The target is the VRR-NUC domain-containing protein from Bacillota.

Target sequence: MLEKDIEARLVRKVRELGGKAYKFESPGTLGVPDRLVCMPEGTAVFVELKAPGKTPRPNQLHRHQELRALGFPVFGCVDSLEAVDAFIGWLDLFCQINSAILSATLELYQDYQEMLDNAV

Starting antibody, numbered sequentially along each chain (H: heavy, L: light): VH: EVQLVESGAEVKKPGSSVKVSCMASGGTFGDYAFSWVRQAPGQGLEWMGGIFLDIGITNYAQKFQGRVTITADASTSTVYMELSSLRSEDTAVYYCARYDYPDDVDDDFEYTVVWGQGTTVTVSS VL: QSALTQPASLSGSPGQSITISCSGSSSDIRDFKDISWYQQHPGKAPKLIIYDDSKRPSGVSDRLSGSKSGTTASLTISGLQAEDEADYYCSSGPIIRGMVFGGGTKLTVL

Computed backbone of the complex, before any changes:
């Protein structure tokens, strides 16, 4: 059971929910999470993958805390197939609970883009 | 190469229930989402619901909420759709569908959707 | 009820190009919601021909192309052949949740 197997399961199940689990890199900034999970209506969630029994390094923990302080959900230690499935269950519920709020936000964004397109 | 084989045609009376099966062969069963879609005679496609087996997530279209139940049996690689309180409007072909993609996937993997052959359900008195 | 609007029928001659439109609300067709297209011949199950707005599964002809702009998705079939005579459906959303189909377009090749 390898980290790549855990990661592949995450990527597949996120895609099947209609999202994308992009590889996340920040050149010049150490410790960013491995994956940025983007869901419809603008939901973004950070995921740190680990081999079984491994834990986040100190710079990763610091980045997770920074991202949480900015208001982003961070799953900081997804280290098993069961942890992936728990994340997917949470993600599905989170998206259902917040879909109306997120839809309203996107409508405002679309109105703004239309205003820009119509401006001279 | 994944194939989905559905159960045979059924004739039902109003008020009864029907349970359609969809057996998968040639792939990993529990790792994929399955969906049920129906098509009334001369009409378009209508999504009924979907299931993730490993996680126990089931989602239903609001129109069918309370009448539809989607379940699975991993030991036989079979997904089921049960529709209760049948009416004449439920006369349709019922399809199962599933994602199909390579075992070795990356961030932007290719996929298709595999469909069963369809099960005709006729509801008449 | 279909939240996605397609023309009920279209026709074209062999060798021509034809475009099938799929229009919806901003909540059903947006830059971030992926659109799929399905082809269905009479008496057969649907077949996925376009996913992620413009991608073709393996084995689907490059005569079929998809695009999306604003709240409208389009399927273009170039070099029409008799085998293209079928019903075509657009869809929005994943098969596991919240999937929506267009009403379908019957394409006739004359």
């Amino acid at each position: 059971m390898l980290e790549k197997d855990i990661e592949a399961r995450l990527v597949r199940k996120v895609r099947e929910l209609g999202g994308k689990a992009y590889k996340f890199e920040s050149p010049g900034t150490l410790g960013v999470p491995d994956r940025l999970v983007c869901m419809p209506e603008g939901t973004a969630v950070f995921v740190e993958l680990k081999a079984p029994g491994k834990t986040p390094r100190p710079n990763q923990l610091h980045r997770h805390q920074e991202l949480r302080a900015l208001g982003f959900p961070v799953f900081g230690c997804v280290d098993s197939l069961e942890a992936v499935d728990a994340f997917i269950g949470w993600l599905d519920l989170f998206c259902q609970i917040n879909s109306a709020i997120l839809s309203a936000t996107l409508e405002l964004y679309q109105d703004y883009q239309e205003m820009l397109d119509n401006a001279v | 190469e994944v194939q989905l084989v559905e159960s045979g045609a059924e004739v039902k009376k109003p008020g009864s229930s029907v349970k359609v099966s969809c057996m998968a062969s040639g792939g990993t069963f529990g790792d994929y989402a399955f969906s049920w879609v129906r098509q009334a005679p001369g009409q378009g496609l209508e999504w009924m619901g979907g299931i993730f087996l490993d996680i126990g997530i089931t989602n239903y279209a609001q129109k069918f909420q309370g009448r539809v139940t989607i379940t699975a049996d991993a030991s036989t690689s079979t997904v089921y759709m049960e529709l209760s309180s049948l009416r004449s409007e439920d006369t349709a072909v019922y399809y199962c569908a599933r994602y199909d993609y390579p075992d070795d996937v990356d961030d932007d993997f290719e996929y298709t959707v595999v469909w069963g052959q369809g099960t005709t359900v006729t509801v008449s008195s | 009820q279909s939240a996605l609007t397609q023309p009920a029928s279209l026709s074209g001659s062999p060798g021509q190009s034809i475009t099938i439109s799929c229009s919806g609300s901003s909540s059903d067709i947006r830059d971030f919601k992926d659109i799929s297209w399905y082809q269905q011949h009479p008496g057969k199950a649907p077949k996925l021909i376009i996913y992620d707005d413009s991608k073709r599964p393996s084995g689907v002809s490059d005569r079929l192309s998809g695009s999306k702009s604003g709240t409208t998705a389009s399927l273009t079939i170039s070099g029409l052949q008799a085998e293209d005579e079928a019903d075509y459906y657009c869809s929005s959303g994943p098969i596991i949740r919240g999937m929506v189909f267009g009403g379908g377009t019957k394409l006739t090749v004359l």

Every structure and every change in binding described here is a model's prediction, not a lab measurement.

The first variant combines H:N59→Q in CDR-H2, H:F109→D in CDR-H3 and L:I96→V in CDR-L3. H:N59→Q, H:F109→D and L:I96→V on the target: probable impairment. In the starting antibody, H:N59 hydrogen-bonds to the target's Q96, H:F109 packs on the target's V11, R12 and R15, and L:I96 packs on the target's L17. In the variant, Q59 and D109 have no steady contact, V96 only comes near the target's E16, and the whole pose shifts. A likely reason is the lost nonpolar contact: D is small and charged, so it can't replace the broad aromatic face of F. The three mutations come together, so their shares can't be separated. The starting antibody remains the best design so far.

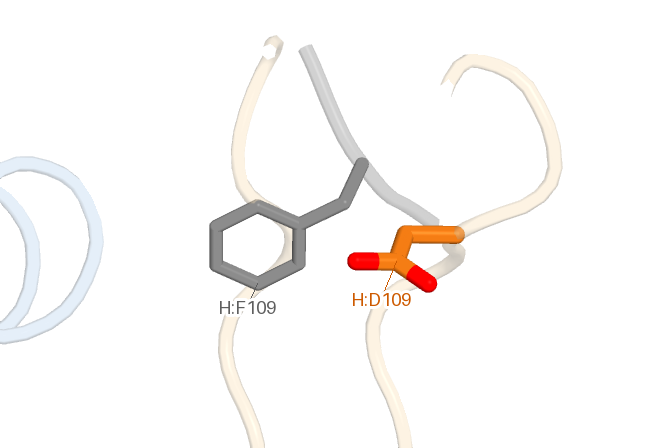
Close-up of H:F109→D, with the old side chain in gray and the new one in orange, the old binder laid onto the new pose; no target residue is close enough to be drawn. In every panel, a dashed line is a polar contact in that particular model; some don't hold up in repeat predictions, and the text doesn't count them.

The next variant carries H:D54→K in CDR-H2, plus H:D104→T and H:D106→E in CDR-H3. Predicted affinity for the H:D54→K, H:D104→T, H:D106→E variant goes up. The contacts don't make the reason obvious. D54 forms a salt bridge with the target's R9, and K54 gives that up without a steady replacement. T104 comes near the target's A8 and V11, where D104 has no steady contact, while E106 stays near V11 much as D106 does. Elsewhere, H:D31 swaps its salt bridge with the target's R12 for a backbone hydrogen bond to the same residue, and H:Y32 now packs on R12. All three mutations are carried forward in the new best design so far.

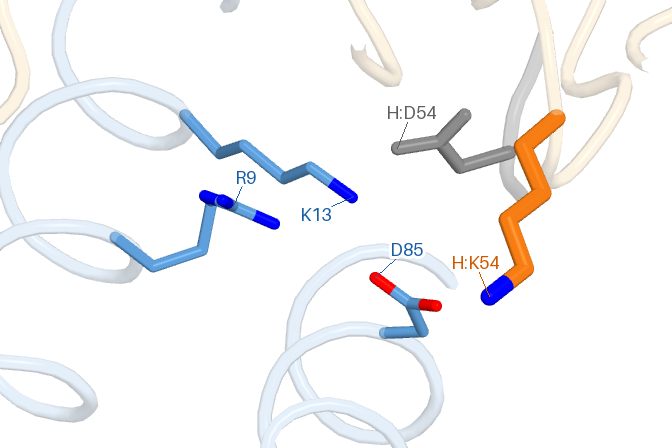
Close-up of H:D54→K, with the target's R9, K13 and D85.

Now try H:Y32→R in CDR-H1, H:F52→I in CDR-H2 and H:Y111→L in CDR-H3; binding to the target rises, per model. Taken alone, the mutated positions seem to lose ground. Y32 packs on the target's R12, whereas R32 puts a like charge beside it. F52 packs on the target's K13, E16 and L17, whereas I52 keeps only L17. Y111 sits near R15, and L111 has no steady contact. The gains are in neighboring side chains: H:D31 forms salt bridges with the target's R9 and R12, and H:K54 forms one with the target's D85. These pairings of opposite charge may explain the improvement, though no single mutation can claim it. R32, I52 and L111 join the best design so far.

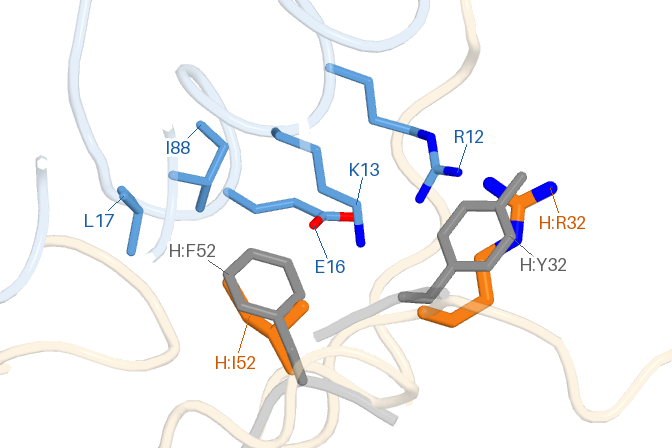
Close-up of H:F52→I and H:Y32→R, with the target's R12, K13, E16, L17 and I88.

This variant makes H:K54→H in CDR-H2, H:F109→Y in CDR-H3 and L:P94→F in CDR-L3. The H:K54→H, H:F109→Y, L:P94→F variant looks like a worse binder than the best design so far, by the model's estimate. K54 holds a salt bridge with the target's D85; H54 only comes near D85 and R9. Y109 keeps F109's packing on the target's R15 and adds a hydrogen bond to it. F94 stays on G18 but trades P94's contact with L17 for R15 and E16. The lost salt bridge is a plausible cause, since H is often uncharged and so a weaker partner for D85. None of the three mutations is kept.

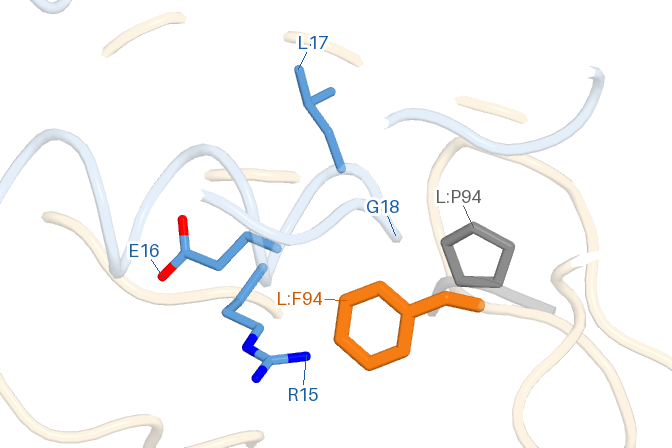
Close-up of L:P94→F, with the target's R15, E16, L17 and G18.

Next come H:I52→L in CDR-H2 and two CDR-H3 mutations, H:T104→D and H:E106→D. H:I52→L, H:T104→D and H:E106→D on the target: probable impairment. I52 packs on the target's L17, while L52 packs on E16 instead. T104 and E106 each make a backbone hydrogen bond to the target's R15, and both bonds vanish in the variant: D104 merely sits near A8 and V11, and D106 has no steady contact. Losing two hydrogen bonds may well be the cost, but the contacts can't say which mutation matters most. The best design so far keeps I52, T104 and E106.

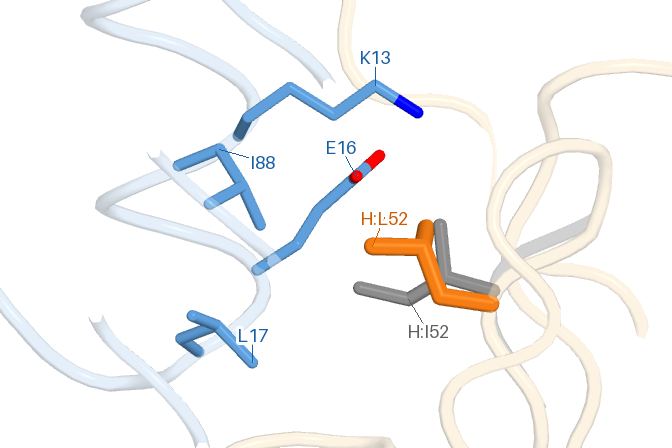
Close-up of H:I52→L, with the target's K13, E16, L17 and I88.

Another variant brings together H:I57→T in CDR-H2 with H:T104→S and H:T112→D in CDR-H3. Predicted affinity for the H:I57→T, H:T104→S, H:T112→D variant goes down, and by a large margin. I57 packs on the target's I88 and D92; T57 keeps D92 but loses I88. S104 lacks the backbone hydrogen bond that T104 makes to the target's R15. Position 112 has no steady contact before or after. T is smaller and more polar than I, so the lost contact with the nonpolar I88 probably contributes, although the three changes aren't tested apart. The best design so far stands unchanged.

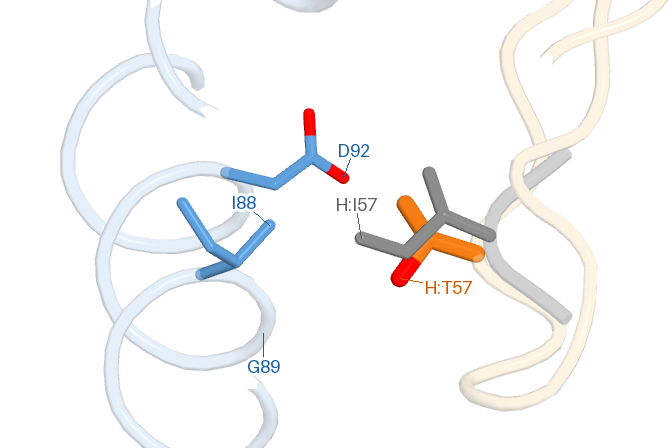
Close-up of H:I57→T, with the target's I88, G89 and D92.

Try H:D103→Q in CDR-H3 together with L:S27→H in CDR-L1; binding to the target drops, per model. D103 packs on the target's A8, R9 and R12 and forms salt bridges with both arginines. Q103 packs on the same three residues but has only a hydrogen bond to R12. This is a useful comparison: the shape of the contact survives while the charge is lost, and Q, being neutral, probably can't satisfy two arginines as well as D does. The backbone hydrogen bonds from H:T104 and H:E106 to R15 also disappear. Position 27 of the light chain touches nothing steadily in either version, though its share can't be ruled out. D103 and S27 stay.

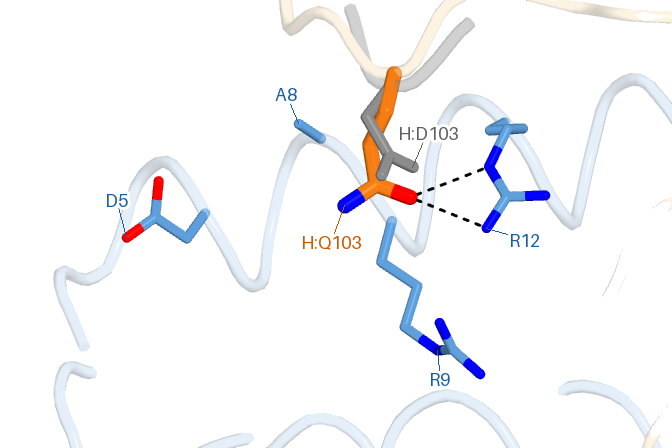
Close-up of H:D103→Q, with the target's D5, A8, R9 and R12.

This variant makes H:R32→Y in CDR-H1, H:K54→D in CDR-H2 and H:T104→D in CDR-H3. The H:R32→Y, H:K54→D, H:T104→D variant looks like a far worse binder than the best design so far, as modelled. Judged by contacts alone, that is surprising. Y32 removes a like charge from beside the target's R12. D54 gives up K54's salt bridge with D85 but gains salt bridges with R9 and K13. D104 keeps the backbone hydrogen bond to R15 and adds a salt bridge with it. The listed contacts don't explain the large drop, a reminder that counting salt bridges is not the same as predicting affinity. None of these mutations is carried forward.

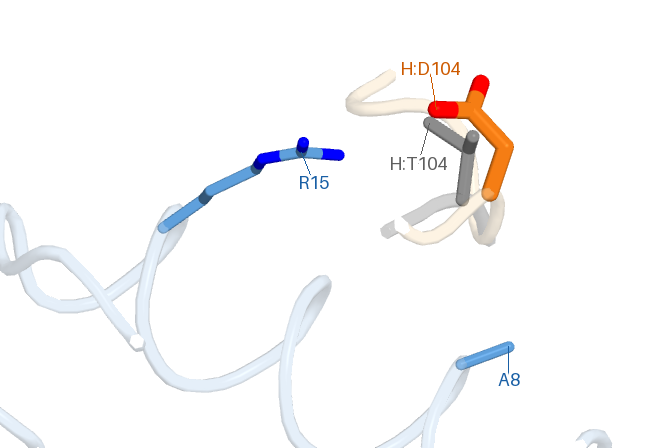
Close-up of H:T104→D, with the target's A8 and R15.

Next are H:L53→P and H:K54→D in CDR-H2, with L:K33→G in CDR-L1. H:L53→P, H:K54→D and L:K33→G on the target: probable wash. L53 only comes near the target's K13, and P53 has no steady contact. K54's salt bridge with D85 is lost, and this time D54 finds no new partner. Light-chain position 33 is silent with either residue. H:N59 does gain a hydrogen bond to the target's Q96, which might offset some of the loss, but that is only a guess. With no predicted gain, the best design so far keeps L53, K54 and K33.

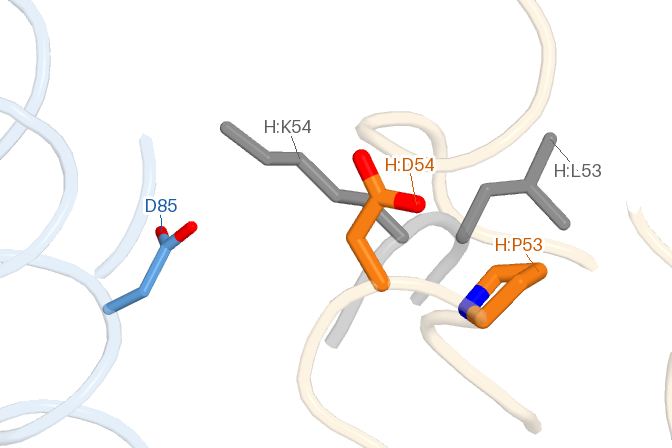
Close-up of H:K54→D and H:L53→P, with the target's D85.

Two of those positions change again, as H:L53→T in CDR-H2 and L:K33→I in CDR-L1. Predicted affinity for the H:L53→T, L:K33→I variant goes up. T53 has no steady contact, where L53 merely approaches the target's K13. On the light chain, K33 has no steady contact, but I33 packs on the target's P40. Swapping a charged side chain for a nonpolar one beside a proline is a sensible match and may explain the gain, though H:L53→T could also contribute. Both mutations are carried forward, giving a new best design so far.

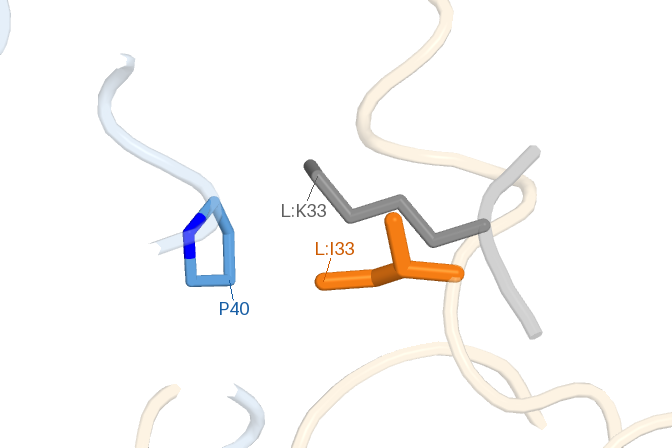
Close-up of L:K33→I, with the target's P40.

Try H:D103→Y and H:F109→W in CDR-H3 with L:R30→P in CDR-L1; binding to the target drops sharply, per model. Y103 packs on the target's A8, R9 and R12 and hydrogen-bonds to both arginines, but D103's salt bridges with them are gone. W109 packs on R15, just as F109 does. P30 moves from the target's L102 to P40. Elsewhere, H:K54 loses its salt bridge with D85 and ends up near R9, a like charge. The loss of opposite-charge pairing is a reasonable suspect, but the mutations come as a set. The best design so far keeps D103, F109 and R30.

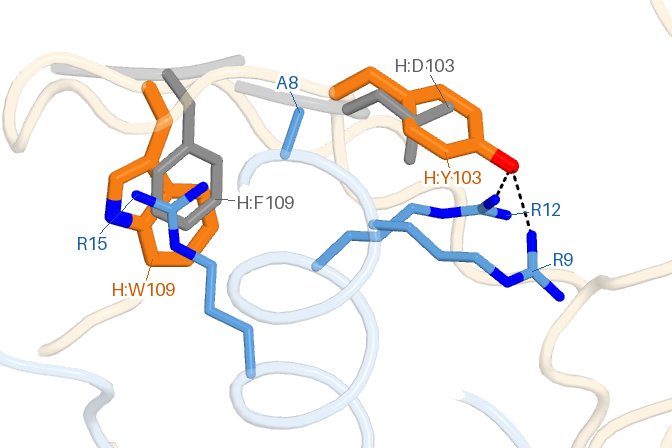
Close-up of H:D103→Y and H:F109→W, with the target's A8, R9, R12 and R15.

This variant changes only the light chain, with L:D34→N in CDR-L1 and L:I96→G in CDR-L3. The L:D34→N, L:I96→G variant looks like a worse binder than the best design so far, according to the model. D34 sits near the target's G18, and I96 near E16 and L17; N34 and G96 have no steady contact. G has essentially no side chain, so it can't offer L17 the nonpolar surface that I does. The heavy chain changes too, losing the backbone hydrogen bonds from H:T104 and H:V105 to R15. D34 and I96 remain in place.

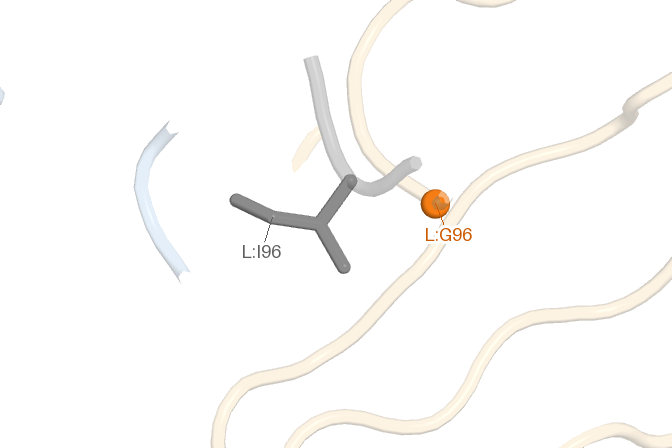
Close-up of L:I96→G, the old binder laid onto the new pose; no target residue is close enough to be drawn.

Next, H:I55→F in CDR-H2 joins H:D103→L in CDR-H3. H:I55→F and H:D103→L on the target: probable impairment, and a large one. I55 packs on the target's D85, while F55 spreads over K13, D85, I88 and G89. L103 still packs on A8, R9 and R12, but it can't form D103's salt bridges with the two arginines. H:K54 also loses its salt bridge with D85. More packing evidently doesn't rescue this variant, and the missing negative charge at position 103 is a likely part of the reason. The best design so far keeps I55 and D103.

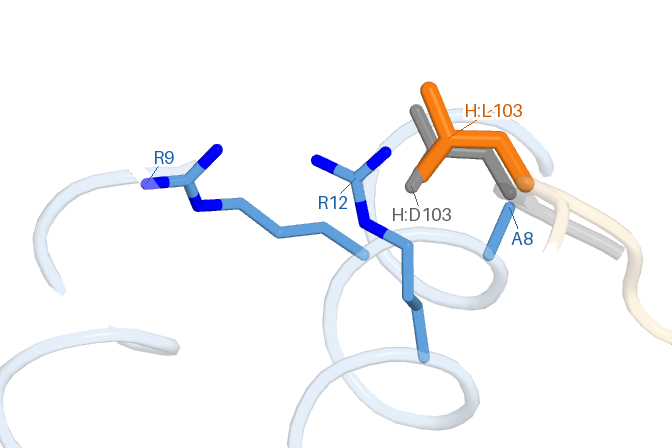
Close-up of H:D103→L, with the target's A8, R9 and R12.

One more variant combines H:R32→Y in CDR-H1, H:T104→S in CDR-H3 and L:I29→V in CDR-L1. Predicted affinity for the H:R32→Y, H:T104→S, L:I29→V variant goes down. Y32 relieves the like charge near the target's R12 but only comes close to that residue. S104 sits near A8 and V11 without T104's backbone hydrogen bond to R15, and that lost bond may matter. Position 29 of the light chain has no steady contact in either version. R32, T104 and I29 are retained.

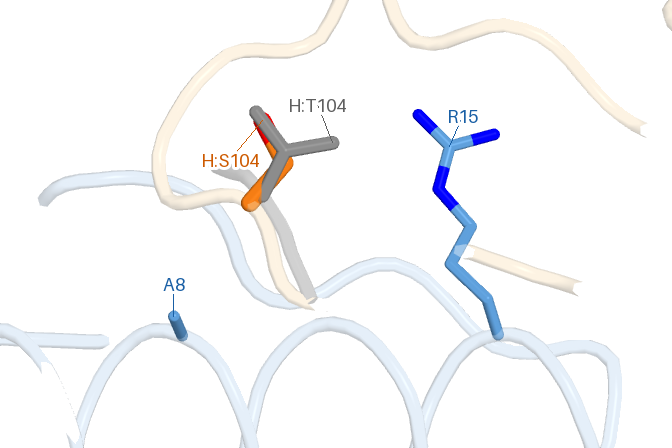
Close-up of H:T104→S, with the target's A8 and R15.

The overall best is therefore the variant that added H:L53→T and L:K33→I. Compared with the starting antibody, it carries H:Y32→R, H:F52→I, H:L53→T, H:D54→K, H:D104→T, H:D106→E, H:Y111→L and L:K33→I, and its predicted binding is far better.

Final design: VH: EVQLVESGAEVKKPGSSVKVSCMASGGTFGDRAFSWVRQAPGQGLEWMGGIITKIGITNYAQKFQGRVTITADASTSTVYMELSSLRSEDTAVYYCARYDYPDTVEDDFELTVVWGQGTTVTVSS VL: QSALTQPASLSGSPGQSITISCSGSSSDIRDFIDISWYQQHPGKAPKLIIYDDSKRPSGVSDRLSGSKSGTTASLTISGLQAEDEADYYCSSGPIIRGMVFGGGTKLTVL

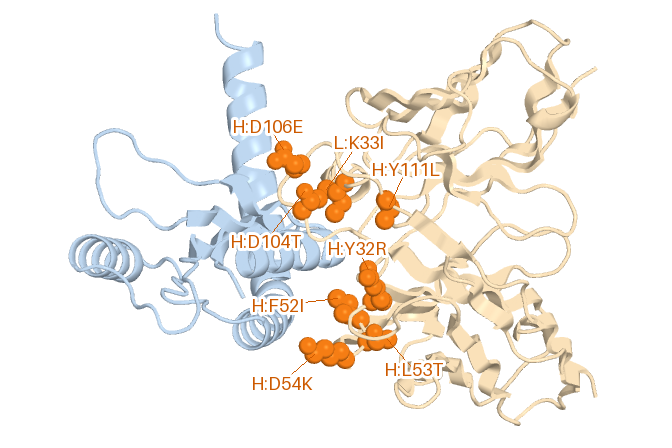
The whole final complex, with the target in pale blue, the binder in pale orange, and the side chains that differ from the start as orange spheres.

What does this target want from a binder? Above all, the predictions favor negative charge facing its arginines. H:D103 pairs with R9 and R12, and replacing it with Q, Y or L lowers predicted binding each time, always alongside other mutations. H:D31, never mutated here, pairs with the same arginines and K13. At H:54, K can pair with D85, but the case is softer: H and one D variant fare worse, while another D variant breaks even.

Nonpolar side chains suit the flatter patches: I at H:57 against I88, I at L:33 against P40, and P at L:94 against L17 and G18. An aromatic at H:109 can pack on R15, but the D, Y and W variants all score worse, so F is the safer choice. T at H:104 is favored over D and S, perhaps because it goes with a backbone hydrogen bond to R15. R at H:32 also outlasts Y in two variants, although its contacts don't show why.

Avoid neutralizing H:D103, trimming H:I57, or trusting extra contacts by themselves: larger side chains and new salt bridges sometimes accompany large predicted losses. Because every variant combines mutations, these are leads to test one at a time, not settled rules.